The target is a bacterial phosphatase of the PAP2 family. Its site is made of several loops, the adjoining parts of helices, and the C-terminal tail of the chain.

Target sequence: MSEFWLFLSNLGDSRWLLPMAMVLLLALPRSEARFKRRWALAIAATAGLTLASKLAFMGWGLGIQRLDFTGISGHAAMSSAVYPVVGILLATAFRSRAYFGAAAGVGLAVAIAASRLPLHAHSLAEVMAGLALGLASSAWVLRCGLPTERIPTWAMGAAVMAGLALPLAVPELHTHRFVIALAKLLSGRTTVFEHF

The starting design is a minibinder of 91 residues: MSIDEAIALVRELRAKSSDPEVIKQLTDLEASLLATKREYPGAQGYMPAPQGKFLFRIMSENLPEYVASNPEVRAKFEEMKMNIERAKYAQ

The two are predicted to dock like this:
């Protein structure tokens, strides 16, 4: 069962999610420029707030002890910002109803967020904060209008390939080490705060 | 474990140690934790990584029998162990 949770958790890795989303953003036609702009902003804001929460904790110890909270879960936040929109894009490509696609995407994001708990990667509070943030951002994107144009099948394949290529080229430590380095730079500290 | 709980634990462990080197290490750690608390008053409840790792090492390597025999101290040790493992998977 742990292999199942680990596989599911890997679908929420930003090194997979971000290249996939980037390819899909580039593949959307200029007639969908408003949708593209909103989704890009939603992803950037979600990533930025998630990063900011981790930096606040690592640099200045700003967490919530009572909730076992040391930063927003990136897997939960990014999955819920990306997958509901991806679900819509897939539903449109296969001539299915958009809200079924959104629901499938939300379900996957919730499953990915839930996977962080049995893997002991995050507290419930961190996971719930991530889901709240990411779902709010994707809901914002979708309330401003659904895309009507289908993305080409090759774009879906390219998105999958881009998402697969980046994790193979970049070690897992790269993301965590980057956040640590940035926390040290911004705080002026030589060490970061951690949860013990 | 909060920084206040860590300070209290360091004081308890120092009181129970008879090894002068361990007593010195715990005294230095207490001073470091108090300095952190003064410098970062908004960080109540958390501590920098070297301080927490050092406390964990002293408990595991220098005072393992006291940790094993004292239920409250053992519980804090197991909490630290769990949180250290969780940090490996946080992203």
């Amino acid at each position: 069962m742990s292999e199942f949770w680990l596989f599911l958790s890997n679908l929420g890795d930003s090194r997979w999610l971000l290249p996939m989303a980037m390819v899909l953003l580039l593949a959307l036609p200029r007639s969908e420029a408003r949708f593209k702009r909103r989704w890009a902003l939603a992803i950037a804001a979600t990533a930025g707030l998630t990063l900011a929460s981790k930096l606040a904790f690592m640099g200045w110890g700003l967490g919530i002890q009572r909730l076992d909270f040391t930063g927003i879960s990136g897997h939960a936040a990014m999955s819920s910002a990306v997958y509901p929109v991806v679900g819509i894009l897939l539903a449109t490509a296969f001539r299915s109803r958009a809200y079924f696609g959104a629901a499938a995407g939300v379900g996957l994001a919730v499953a990915i967020a839930a996977s962080r708990l049995p893997l002991h990667a995050h507290s419930l509070a961190e996971v719930m904060a991530g889901l709240a943030l990411g779902l709010a951002s994707s809901a914002w994107v979708l309330r401003c209008g659904l895309p009507t144009e289908r993305i080409p099948t090759w774009a879906m394949g390219a998105a999958v390939m881009a998402g697969l290529a980046l994790p193979l080229a970049v070690p897992e430590l790269h993301t965590h080490r980057f956040v640590i380095a940035l926390a040290k730079l911004l705080s002026g500290r030589t060490t970061v705060f951690e949860h013990f | 474990m909060s920084i206040d709980e860590a300070i209290a634990l360091v004081r308890e462990l120092r009181a129970k140690s008879s090894d002068p080197e361990v007593i010195k290490q715990l005294t230095d750690l207490e001073a470091s934790l108090l300095a952190t608390k003064r410098e970062y008053p908004g960080a109540q409840g958390y501590m920098p990584a070297p301080q927490g790792k050092f406390l964990f090492r002293i408990m595991s390597e220098n005072l393992p029998e006291y940790v094993a025999s004292n239920p409250e101290v053992r519980a804090k040790f197991e909490e630290m162990k769990m949180n250290i493992e969780r940090a490996k998977y946080a992203q």

All structures and binding effects here are a prediction model's presumably sensible guesses, and none has been measured. Each variant is compared with the parent, the best design up to that point, and substitutions are always in the binder.

We begin with Gln44Gly, in a binder loop where the glutamine only grazes target Gln65. The variant is expected to be a stronger binder and becomes the parent. Gly44 just brushes target Gly61 and Gln65, so contacts hardly explain the gain; glycine may let the loop adopt a more comfortable conformation.

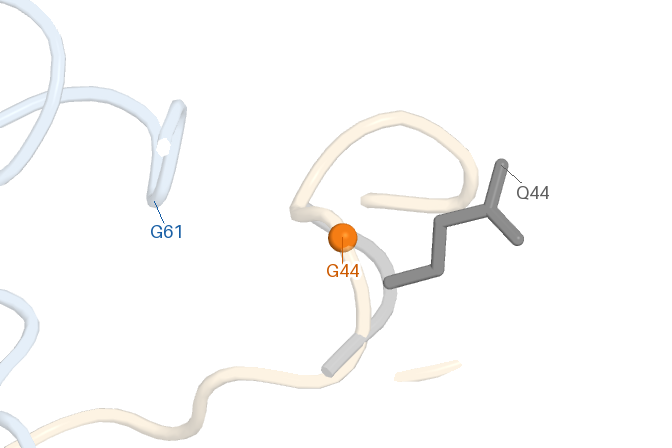
Gln44Gly beside target Gly61, with the old side chain in gray, the new residue in orange and the target in blue. The close-ups each come from a single predicted structure, whose polar contacts are dashed; the text goes by what most predictions agree on, which may be fewer bonds.

Asn83Arg changes a residue in the binder's fifth helix that rests against target His195 and Phe196. A much weaker binder is expected. The arginine keeps both neighbors, forms a salt bridge with target Asp68 and hydrogen-bonds to His195. Those look attractive, but fitting so long a side chain here probably costs more than they return.

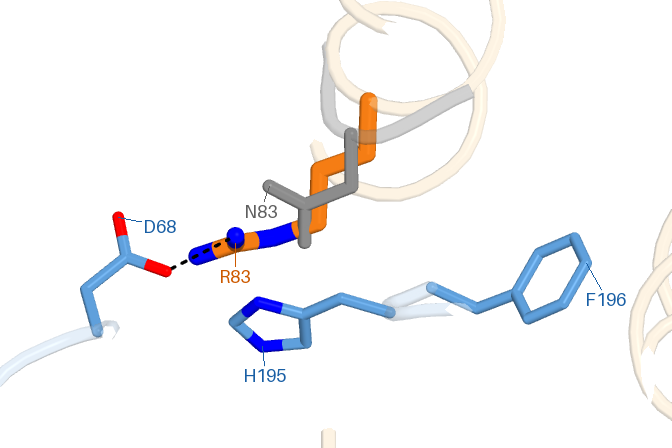
Asn83Arg with target Asp68, His195 and Phe196.

Next comes Ala49Ile + Lys53Tyr + Asn83Tyr. In the parent, Ala49 makes a backbone hydrogen bond with target Val192 and touches Glu194, while Lys53 joins Asn83 against target Phe196. This variant is expected to bind far more weakly. The old contacts survive, with Ile49 adding packing against target Val192 and Tyr83 reaching target Asp68. Crowding along the tail is plausible, though no single substitution can be blamed.

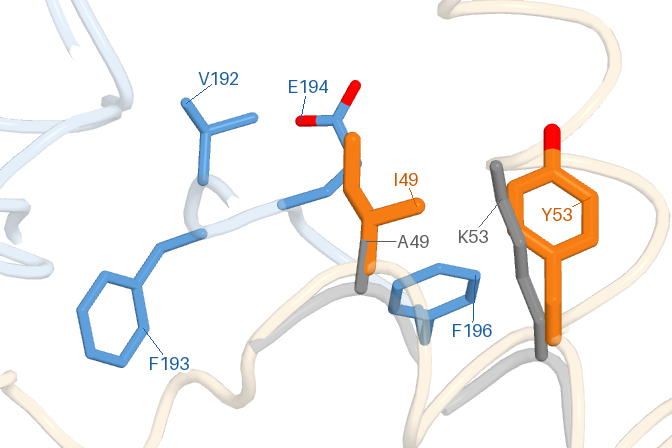
Ala49Ile and Lys53Tyr along target Val192, Phe193, Glu194 and Phe196.

Ala43Met + Asn83Lys + Gln91Asp alters Asn83 again, together with an alanine lying on target Gly61 and Phe193 and the terminal glutamine, whose backbone bonds to target Lys54. The expectation is a much weaker binder. Met43 shifts to target Leu62, Lys83 pairs with target Asp68, and Asp91 bridges to target Lys54 and Arg116, while binder Met47 loses target Phe196. The lysine echoes the earlier arginine, which makes it a suspect, but its effect is not isolated.

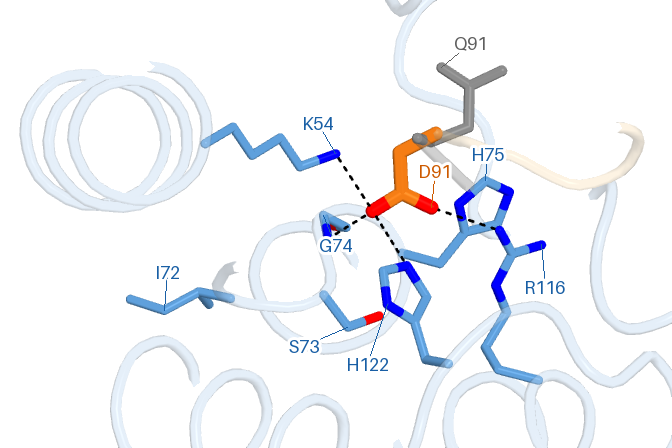
Gln91Asp among target Lys54, Gly74, His75, Arg116 and His122.

Ala90Asp replaces a residue that only skims target Arg116, Ala121, His122 and His176. Predicted binding is about the same, and the parent stays. Asp90 gains a salt bridge to target Lys54, which perhaps just repays the cost of taking water away from the charges.

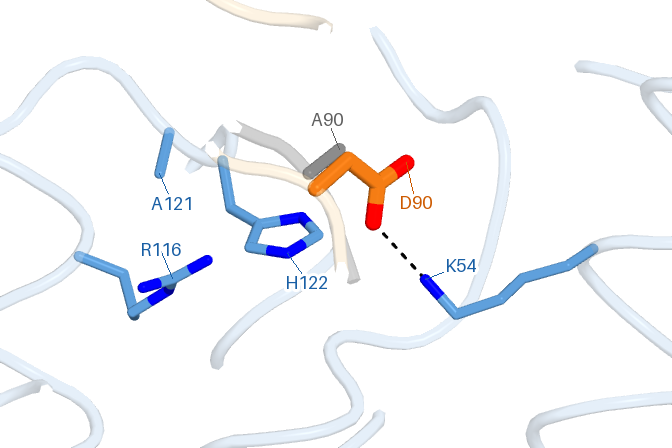
Ala90Asp near target Lys54, Arg116, Ala121 and His122.

Gly44Pro revisits the loop glycine and its light contact with target Gly61 and Gln65. This is expected to be a far weaker binder. Proline lies against target Gly61, Leu62 and Gly63, but binder Gly45 and Tyr46 lose their hydrogen bonds to target Gln65, and binder Ala43 leaves target Phe193. The rigid ring seems to distort the loop, consistent with a preference for glycine's backbone freedom.

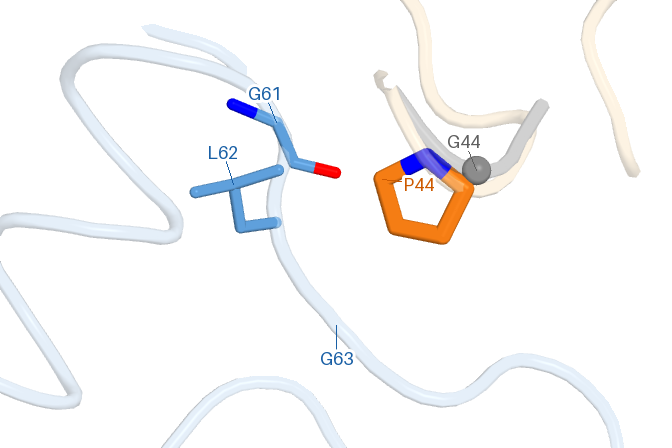
Gly44Pro with target Gly61, Leu62 and Gly63.

Asn83Gln adds one methylene to the amide that sits against target His195 and Phe196. The variant is expected to be a weaker binder. Gln83 retains both contacts and hydrogen-bonds to His195, but binder Met47 comes off target Phe196. With glutamine costing less than arginine, the likely lesson is that this position has room for only a short side chain.

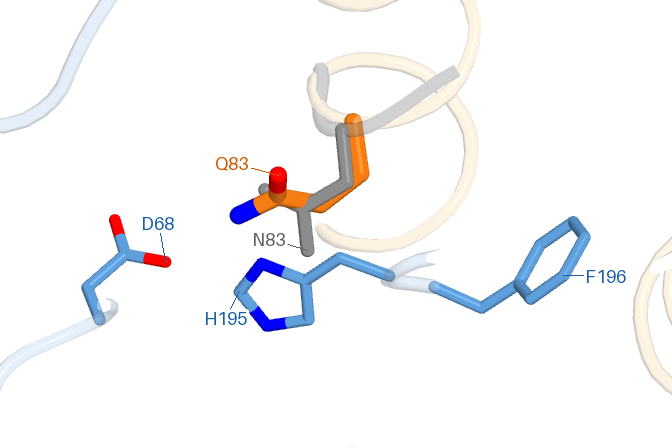
Asn83Gln beside target Asp68, His195 and Phe196.

Further along that helix, Tyr89Ile replaces a residue that touches target Ala121 and bonds through its backbone to target Arg116. A stronger binder is expected, and the substitution is carried forward. Ile89 keeps only the Ala121 contact, and binder Arg86 loses its contact with target His120. The contacts do not account for the improvement, although a compact hydrophobic group may suit this spot better than a large ring.

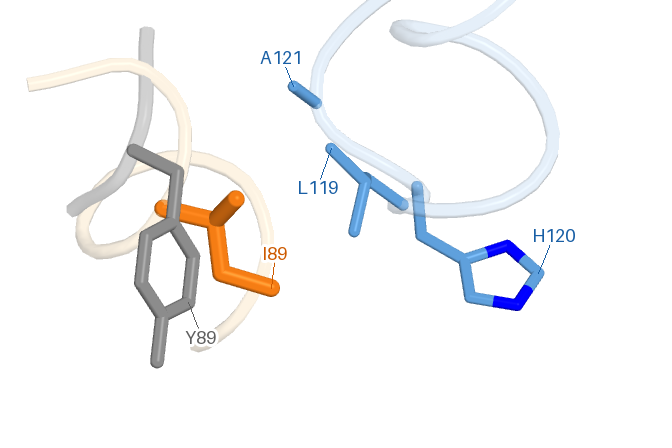
Tyr89Ile next to target Leu119, His120 and Ala121.

Tyr40Gln removes a ring that lies against target Arg189 and Phe193 and hydrogen-bonds to the arginine. Expected binding is essentially unchanged, so the parent keeps its tyrosine. Gln40 holds on to Phe193 but not Arg189, suggesting that the tyrosine's bond is dispensable, or is offset by a new one between binder Asn83 and target His195.

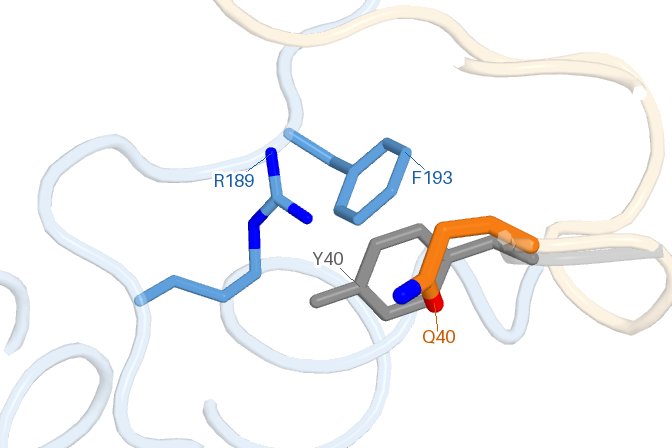
Tyr40Gln with target Arg189 and Phe193.

In Ser17Thr + Met47Ile + Pro50Glu, the original serine has no consistent target contact, the methionine pairs backbones with target Glu194 and touches Phe196, and the proline rests on target Thr191. The combination is expected to be a much weaker binder. Ile47 keeps the backbone bond but loses Phe196, while Glu50 bonds to target Arg189 and Thr191. Lost packing, or the loss of a proline that may help start the third helix, could outweigh those additions.

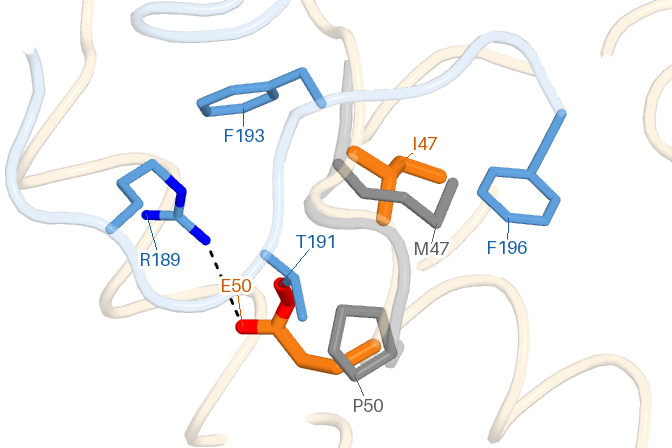
Met47Ile and Pro50Glu with target Arg189, Thr191, Phe193 and Phe196.

Met80Trp enlarges another of the side chains surrounding target Phe196. Binding is predicted to be far weaker. The variant cannot be placed reliably on the target, so there are no new contacts to read. Presumably a rigid indole does not fit where flexible methionine did.

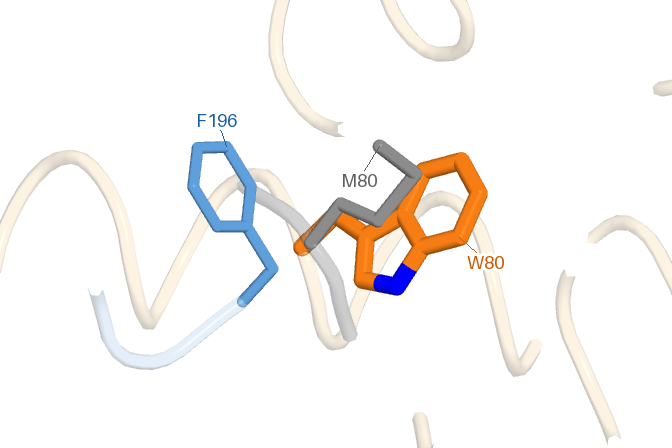
Met80Trp and target Phe196.

Tyr46Asn + Lys53Arg + Met80Gln changes two neighbors of target Phe196 and a tyrosine that spreads across target Phe57, Gly61, Gly63, Ile64, Gln65, Thr70 and His195. This too is expected to be a much weaker binder, and no trustworthy arrangement emerges. Removing the broad aromatic contact could be responsible, as could making the phenylalanine's surroundings more polar.

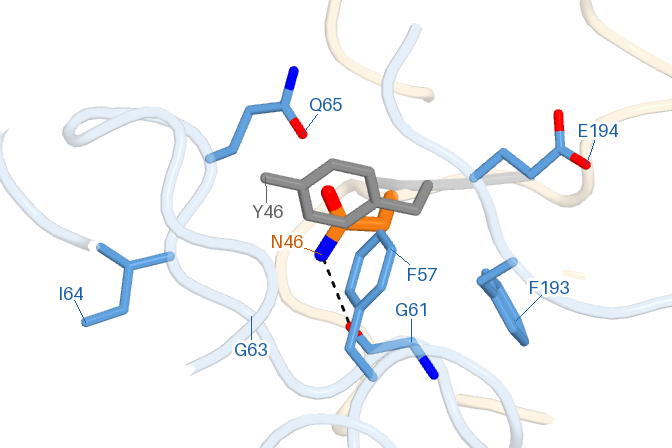
Tyr46Asn with target Phe57, Gly61, Gly63, Ile64 and Gln65.

Ser17Thr + Pro48Asp + Ala90Gln involves the noncontacting serine, a proline lying on target Arg189 and Phe193, and the alanine that skims target Arg116, Ala121 and His122. The variant is expected to be a stronger binder, and all three substitutions enter the parent. Asp48 forms a salt bridge with target Arg189 and a hydrogen bond with Thr191. Gln90 bonds to target His122 and the backbone of Ala121, and binder Gly44 gains a backbone bond to target Gly61. Thr17 still has no steady partner, so the other two are likelier contributors, though their shares are unknown.

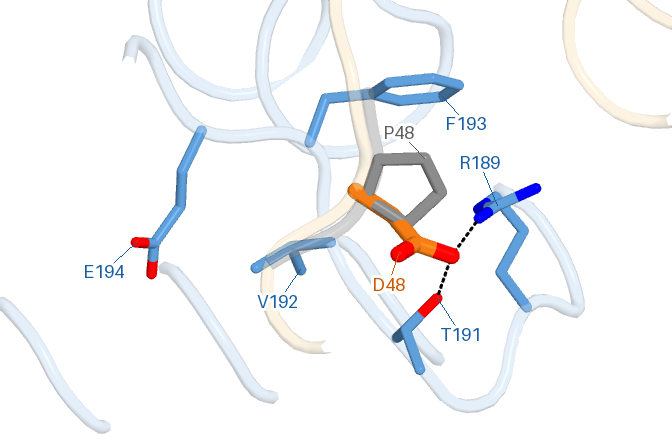
Pro48Asp beside target Arg189, Thr191 and Phe193.

Asp48Gly + Ala49Gly + Lys53Ala trims side chains that meet, respectively, target Arg189 and Thr191, Glu194, and Phe196. A far weaker binder is expected, with no dependable placement on the target. Besides removing contacts, consecutive glycines may loosen the backbone that pairs with the target's tail.

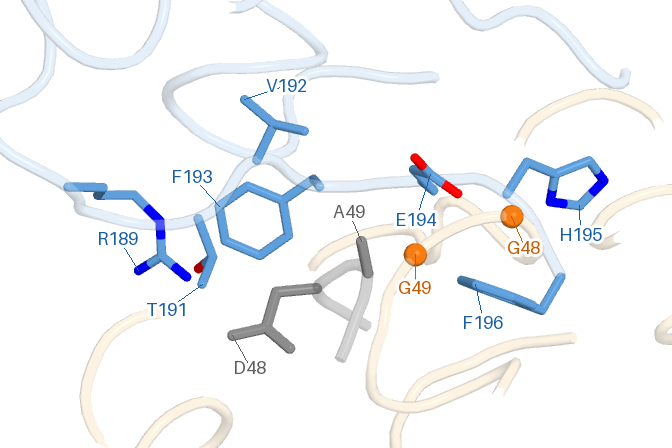
Asp48Gly and Ala49Gly, laid onto the parent's pose, with target Arg189 and Thr191 through Phe196.

Lys53Asn alone shortens the lysine that lies against target Phe196. The variant is expected to bind about as well as the parent, which is retained. Asn53 still touches the ring, so the positive charge appears unnecessary.

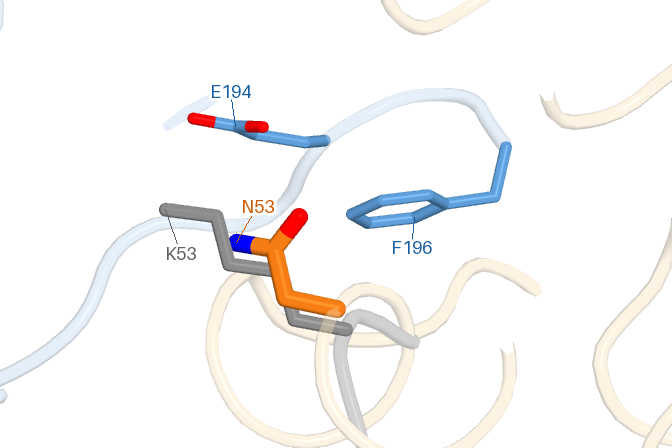
Lys53Asn near target Glu194 and Phe196.

Gly52Phe puts a ring on a third-helix residue that only just reaches target Phe196. The result is expected to be a much weaker binder. Its position on the target is uncertain; the added ring may occupy space needed by Phe196 or by the binder's own helices.

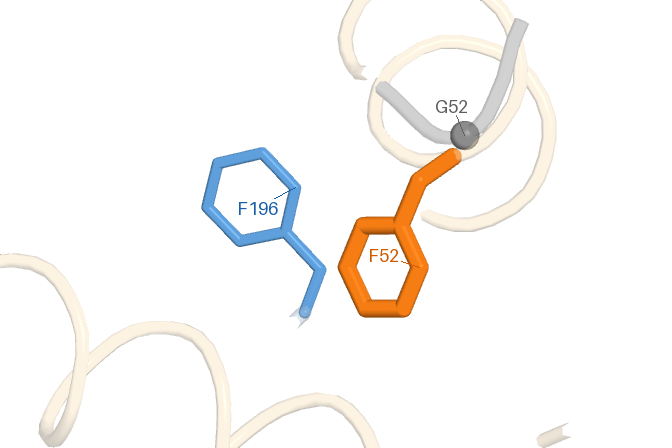
Gly52Phe and target Phe196.

The best design overall carries Ser17Thr + Gln44Gly + Pro48Asp + Tyr89Ile + Ala90Gln. It has a confidently modelled interface and is expected to be a much stronger binder than the starting design.

Its sequence is: MSIDEAIALVRELRAKTSDPEVIKQLTDLEASLLATKREYPGAGGYMDAPQGKFLFRIMSENLPEYVASNPEVRAKFEEMKMNIERAKIQQ

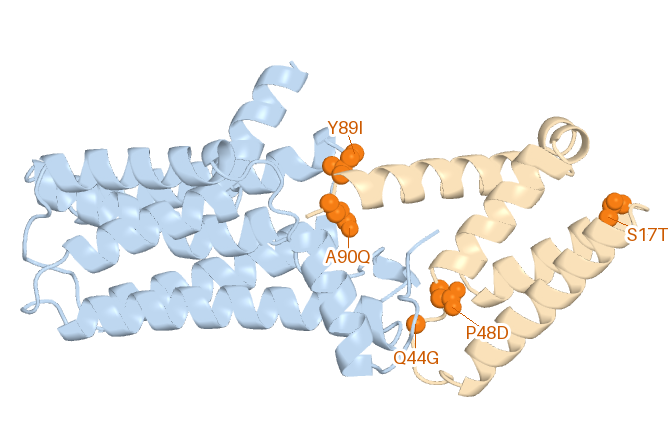
The final complex, with the target in pale blue, the binder in pale orange and side chains that differ from the start as orange spheres.

The predictions favor a binder that grips the target's tail, pairing the backbone of binder residues 47 and 49 with target Glu194 and Val192. Target Phe196 is enclosed by binder Met47, Lys53, Met80, Asn83 and Ile84. Around it, the preferences are glycine at 52, flexible methionine at 80 and short asparagine at 83, while 53 accepts lysine or asparagine. Against the target's Gly61 to Gln65 stretch, they favor glycine at binder position 44, near a broadly contacting Tyr46 whose contribution is never tested alone.

Toward the edges, the favored binder has compact isoleucine at 89 and, on joint evidence only, aspartate at 48 facing target Arg189 and glutamine at 90 facing target His122. Binder Arg86, never varied, pairs with target Asp68, and position 40 tolerates glutamine. The predictions argue against extra bulk around Phe196, proline at 44, and stripping side chains together from the segment along the tail. A new salt bridge alone is no assurance of stronger predicted binding.